# Mutating a minibinder against fructose-6-phosphate aldolase

Our target was fructose-6-phosphate aldolase from Bacteroidota.

Target sequence: MKIFLDTADIESIKRANDTGLLDGITTNPSKVLESGKKFYDVIKEICQIVKGPVSAEAVAVKAEDIVKEAVIIAGIAPNVVIKVPMTHEGLKASFMLKEKGIKVNVTMVFAADQVLLALKTNPTFVSIVISRLDKIGGDVVALINDSVKIKQNYGFNGEILAASIKNRANVIDCMKAGIDIVTLPENIFFDMFNHPQTEYGLREFDVAWDNVKKAGLA

Starting binder: MTLKEIAEEQTASALRIKATGELYNEAVREGDKEMAALAAEGLTNDIAYHKSLIQEYKEKARSQ

Every structure and binding change described here is a computer prediction, not an experimental observation.

## Step 1: E26->M/M35->F/A39->M

We began with E26->M/M35->F/A39->M, and the binder's predicted grip loosened greatly. On the binder's first helix, E26 had formed a salt bridge with the target's K68. On its second, M35 had rested against the target's I72, which A39 only grazed. The variant could not be placed reliably. Losing a charge pair while adding bulk around I72 may have been too much, and we kept the starting design.

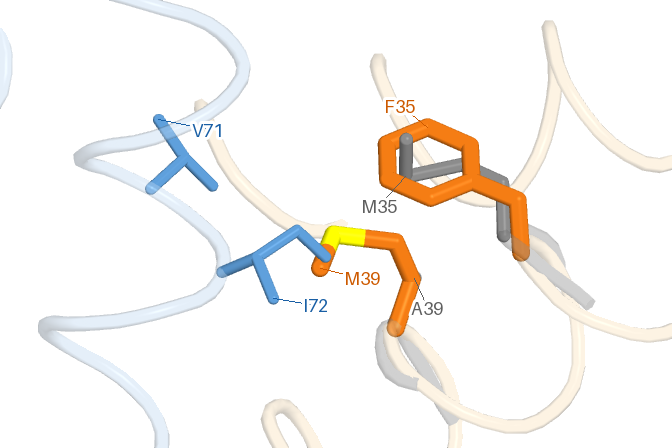
M35->F/A39->M overlaid on the earlier pose near target V71 and I72, with old side chains gray, new ones orange and target residues blue. These views use one predicted model apiece and draw its polar contacts as dashes; some don't hold up in repeat predictions, and the text doesn't count them.

## Step 2: T20->W/M35->V/Y49->F

The binder bearing T20->W/M35->V/Y49->F was predicted to stick far worse than the starting design. Tryptophan extended position 20's reach from the target's V71 to A74 and G75, and F49 still lay against the target's P78. But the shorter V35 let go of I72, as did the binder's L23 and L38, and the bridge to K68 disappeared. The new contacts probably could not repay the loss of that hydrophobic cluster.

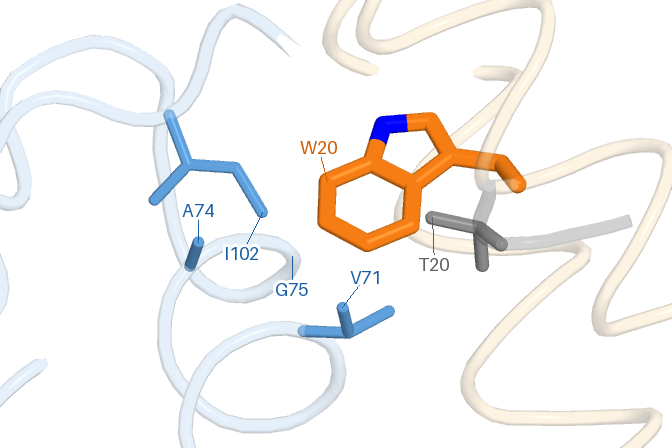
T20->W beside target V71, A74, G75 and I102.

## Step 3: K4->E/E41->D/D46->E

Next came K4->E/E41->D/D46->E, which outperformed the starting design in the prediction. Position 4, on the first helix, had no lasting target contact either way. On the second helix, position 41 traded a salt bridge with the target's K44 for a hydrogen bond to its Y40, while E46 brushed A74 as well as G75. The binder's T20 eased away from V71. These contacts offered no clear explanation, but all three mutations were carried forward in the new best design so far.

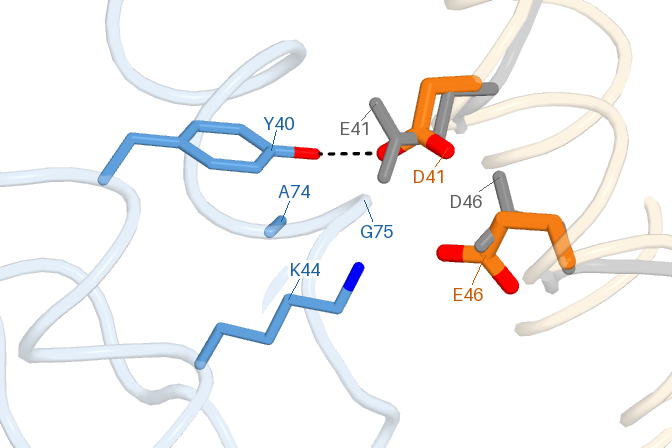
E41->D/D46->E near target Y40, K44, A74 and G75.

## Step 4: R16->T/A19->V/T20->S

Introduced into that binder, R16->T/A19->V/T20->S severely compromised the predicted affinity. All three sites lay on the first helix. R16 had hydrogen-bonded to the backbone of the target's K100 and G101 and lain against G101 and I102. A19 had nestled against K100, and T20 had skimmed V71. No dependable pose remained. A short threonine could hardly replace arginine's reach, although the other mutations may have contributed.

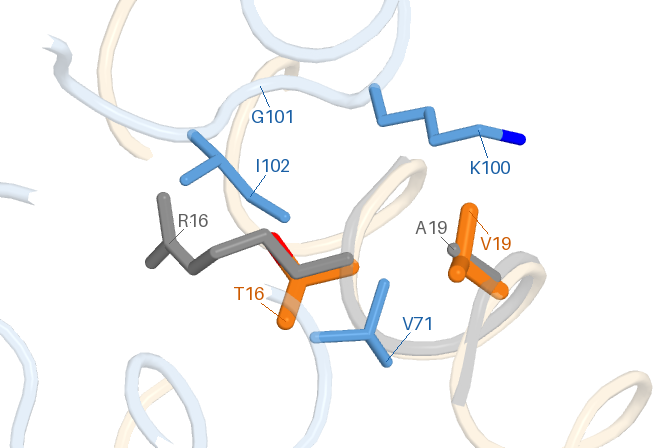
R16->T/A19->V overlaid on the earlier pose near target V71, K100, G101 and I102.

## Step 5: D41->E

We then altered the binder by D41->E, and its predicted grip stayed about as it was. The longer side chain gave up the target's Y40 and recovered the salt bridge with K44. This reversal was informative, because it suggested that the gain in step 3 owed more to position 4 or 46. We kept D41.

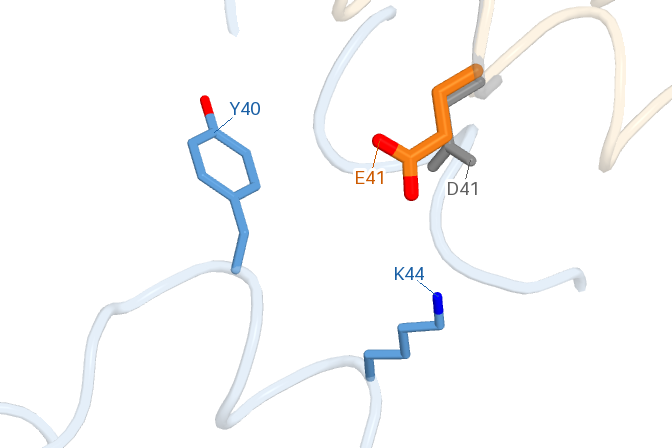
D41->E beside target Y40 and K44.

## Step 6: L23->V/E26->I/E46->D

With L23->V/E26->I/E46->D, the binder was expected to stick far worse than the best design so far. On the first helix, L23 had spanned the target's K68, V71 and I72, whereas valine reached only V71 and I72. Isoleucine could not replace E26's salt bridge with K68, and D46 withdrew from the target's A74. Abandoning K68 was a plausible cause, though we could not apportion the blame.

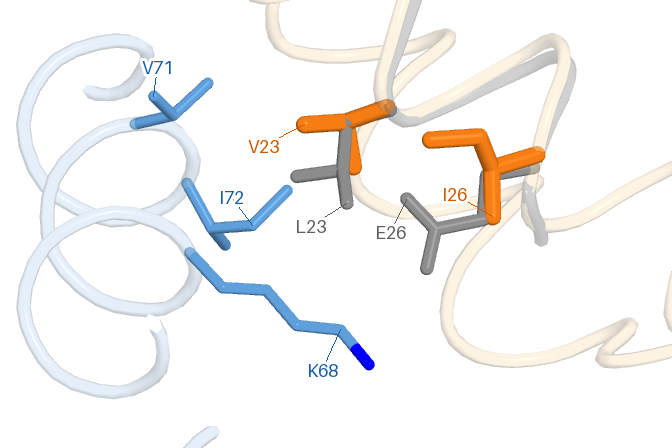
L23->V/E26->I near target K68, V71 and I72.

## Step 7: E9->L/L15->Y/L38->S

The set E9->L/L15->Y/L38->S fell far short of the best design so far in predicted binding. On the first helix, E9 had paired with the target's K103, and L15 had leaned on K100 and G101. On the second, L38 had covered the target's Y40 and I72. The model found no trustworthy arrangement for this variant. Removing a charge, enlarging one leucine and making the other small and polar probably disturbed too much at once.

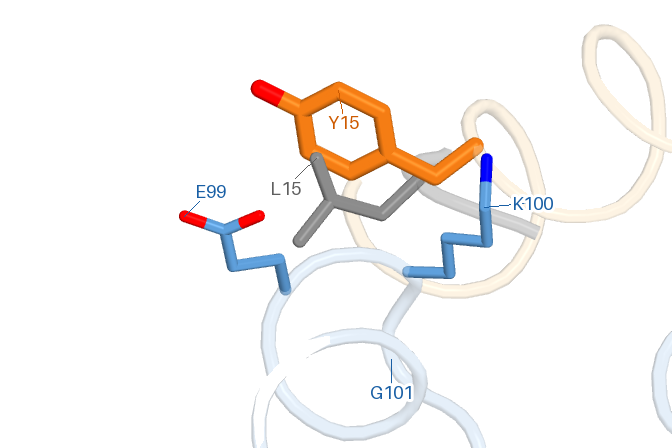
L15->Y overlaid on the earlier pose near target E99, K100 and G101.

## Step 8: R16->E

Introduced alone, R16->E gave a drastically lower predicted affinity. Again the binder had no reliable pose, and this time we could attribute that to one residue. Arginine offers hydrogen-bond donors at the end of a long chain, well suited to the backbone of the target's G101 loop. Glutamate is shorter and offers acceptors instead. Together with step 4, this suggested that the loop needed arginine's reach and donors.

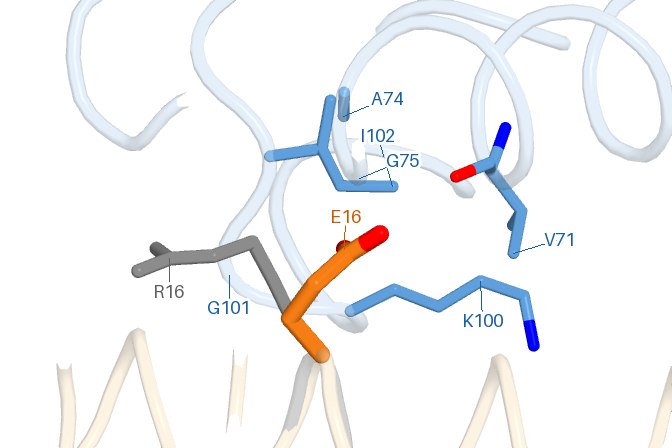
R16->E overlaid on the earlier pose near target V71, A74, G75, K100, G101 and I102.

## Step 9: L23->V/L38->I/E46->L

Altering the binder by L23->V/L38->I/E46->L loosened its predicted grip. L46 settled against the target's G75, but V23 again missed K68, and I38 kept Y40 while losing I72. Elsewhere, the binder's E26 lost its salt bridge, and R16 left I102 and came near the target's like-charged K103. Valine and isoleucine branch close to the backbone, so they may have fitted this surface less well than leucine despite being hydrophobic too.

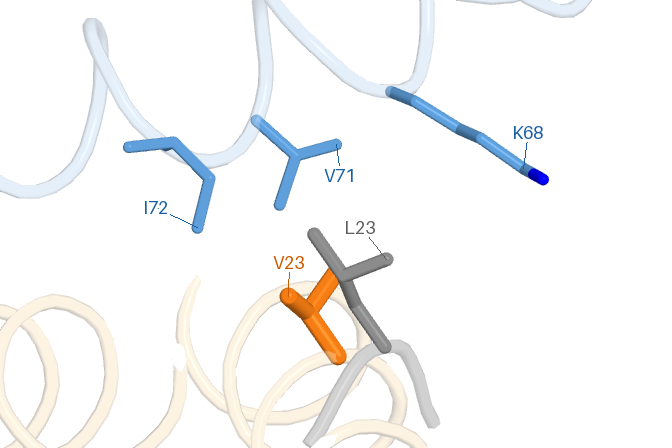
L23->V beside target K68, V71 and I72.

## Step 10: A12->V/A19->I/M35->L

The binder carrying A12->V/A19->I/M35->L stuck far worse in the model than the best design so far. Locally, things looked fine: V12 still touched the target's G101, L35 still touched I72, and I19 reached V71 as well as K100. The binder's D41 even gained a bridge to K44. However, L15 lost G101, and R16 lost its backbone hydrogen bond with K100. The larger side chains at 12 and 19 may have nudged the first helix off the target's loop.

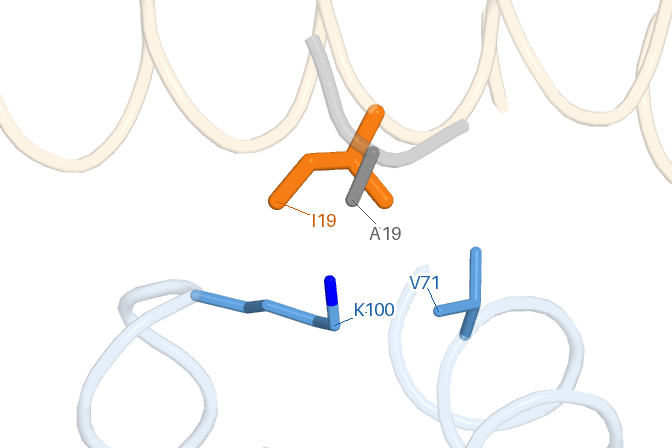
A19->I beside target V71 and K100.

## Step 11: E46->Q

On its own, E46->Q was predicted to outperform the best design so far. Glutamate had only skimmed the target's A74 and G75, whereas glutamine sat snugly against G75. Glycine has no side chain, so it leaves backbone exposed, and a neutral amide may have been easier to lay there than a carboxylate of the same length. We carried Q46 forward.

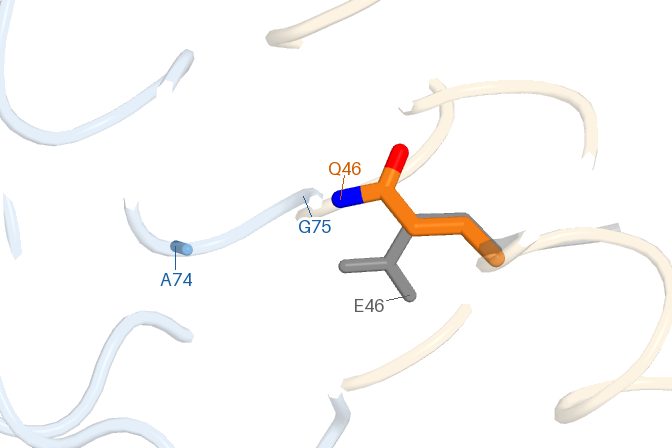
E46->Q beside target A74 and G75.

## Step 12: L15->Q/A39->V/Y49->F

Introduced into the updated binder, L15->Q/A39->V/Y49->F compromised the predicted affinity. Q15 still met the target's K100 and G101, V39 still only grazed I72, and F49 stayed on P78. The binder's L23 even picked up contact with K68. The contacts did not explain the decline, although a polar glutamine might have suited the hydrocarbon stem of K100 less well than leucine.

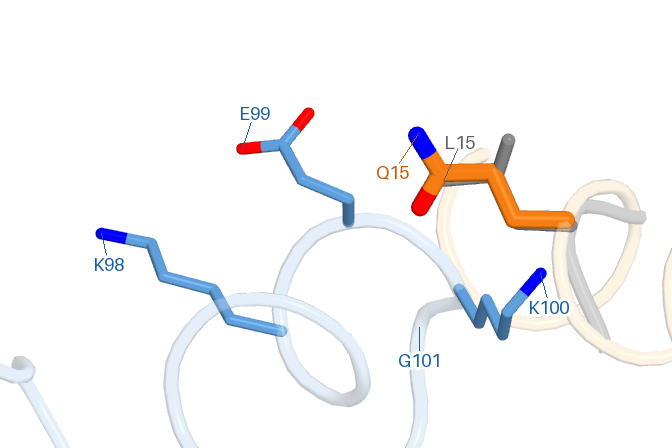
L15->Q near target K98, E99, K100 and G101.

## Step 13: N45->D

We next altered the second helix by N45->D, and the predicted grip loosened. Asparagine had hydrogen-bonded to the backbone of the target's G75. Aspartate, nearly the same shape but unable to donate a hydrogen bond, formed a salt bridge with the target's K44 instead. Apparently that charge pair was worth less than the backbone bond it replaced.

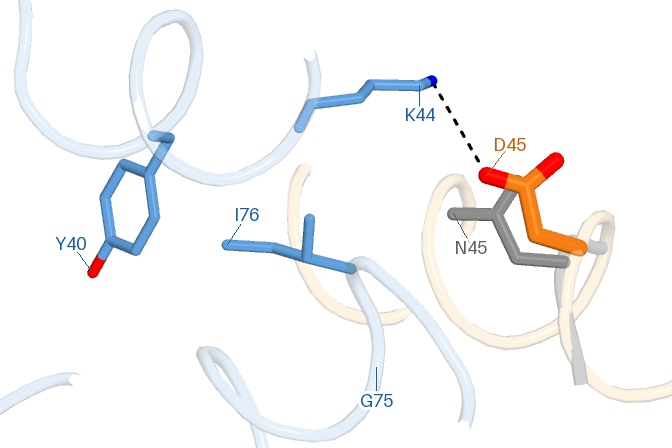
N45->D near target Y40, K44, G75 and I76.

## Step 14: D41->Q

The binder bearing D41->Q was expected to stick about as well as the best design so far. The hydrogen bond to the target's Y40 gave way to a glancing touch, at no evident cost. Position 41 therefore seemed to need neither that bond nor a negative charge. D41 stayed.

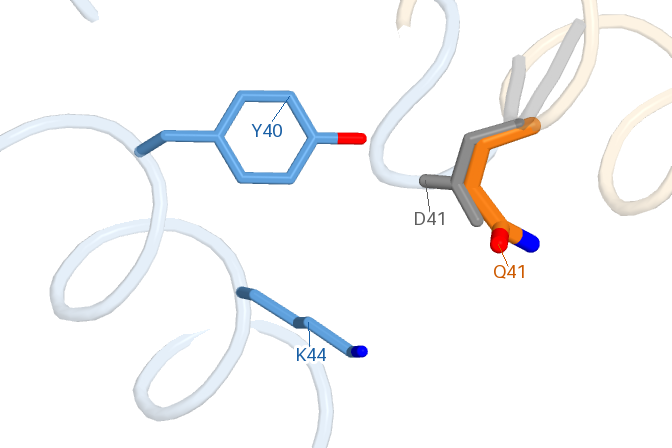
D41->Q beside target Y40 and K44.

## Step 15: E34->T

In the prediction, E34->T roughly matched the best design so far. Neither side chain at this site on the second helix kept a stable contact with the target, which probably explained why its length and charge mattered little. We retained E34.

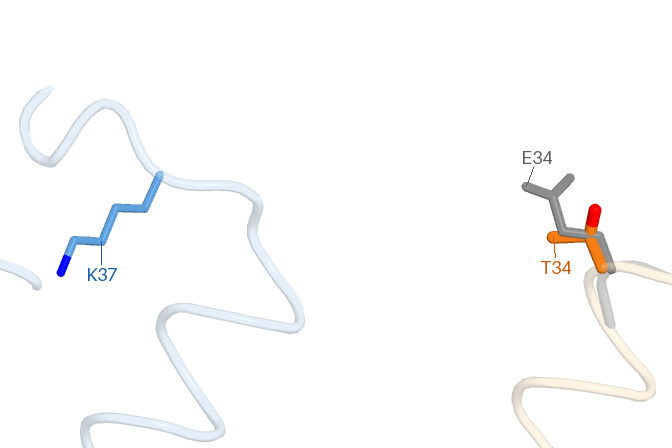
E34->T near target K37.

## Step 16: Q10->M/A40->G/D41->E

Introduced together, Q10->M/A40->G/D41->E left the predicted affinity essentially conserved. The binder's positions 10 and 40, one on each helix, made no lasting target contact before or after. As in step 5, glutamate at 41 exchanged the target's Y40 for K44. We did not adopt these mutations.

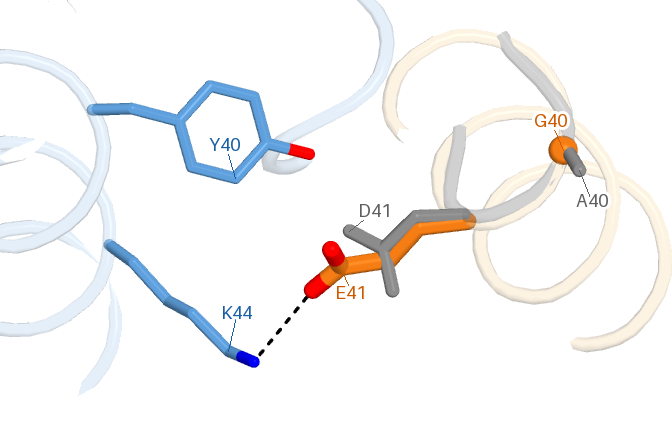
A40->G/D41->E near target Y40 and K44.

## Step 17: E22->I/D41->A/Q46->A

Altered by E22->I/D41->A/Q46->A, the binder had a looser predicted grip. Position 22, on the first helix, lost its faint touch on the target's K100. A41 merely brushed Y40, and A46 no longer reached G75. The binder's A12 and T20 gained contact with G101 and V71, respectively, without making up the difference. Given step 11 and the tolerance at 41, losing Q46 was the likeliest cause, though it was not isolated.

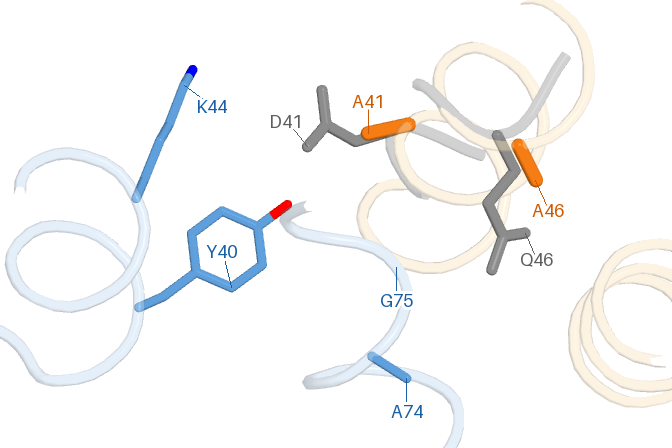
D41->A/Q46->A near target Y40, K44, A74 and G75.

## The resulting design

The best design overall came from step 11 and differed from the start by K4->E/E41->D/D46->Q. It had a confidently modelled interface and was predicted to bind far better than the starting design.

Final binder: MTLEEIAEEQTASALRIKATGELYNEAVREGDKEMAALAADGLTNQIAYHKSLIQEYKEKARSQ

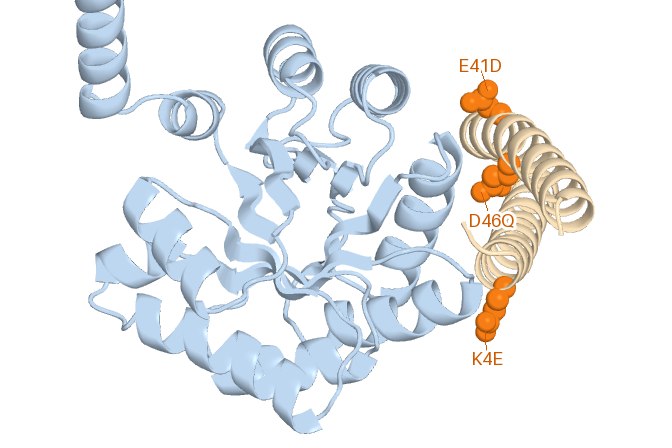
The whole final complex, with the target pale blue, the binder pale orange and side chains that differ from the start as orange spheres.

## What this target wants from a binder

So what did the predictions favor? At the target's K100, G101 and I102, they favored the binder's R16, with its length and hydrogen-bond donors, flanked by L15 and small residues at 12 and 19. Around the target's V71 and I72, they favored a hydrophobic cluster of L23, M35 and L38, with an acidic E26 reaching K68. At the target's G75, they favored neutral amides, N45 to bond with the backbone and Q46 to lie against it. An aromatic residue at 49, tyrosine in the best design, covered the target's P78. Position 41 accepted aspartate, glutamate or glutamine, and positions 10, 34 and 40 tolerated the changes tried.

The clearest things to avoid, each tested alone, were acidic side chains at binder positions 16, 45 and 46. More tentatively, because the mutations came in groups, the predictions argued against adding bulk at 12, 19 or 20, reshaping the hydrophobic cluster, or removing the charge at 26. Throughout, a new contact offered little predicted benefit when established ones were lost along the way.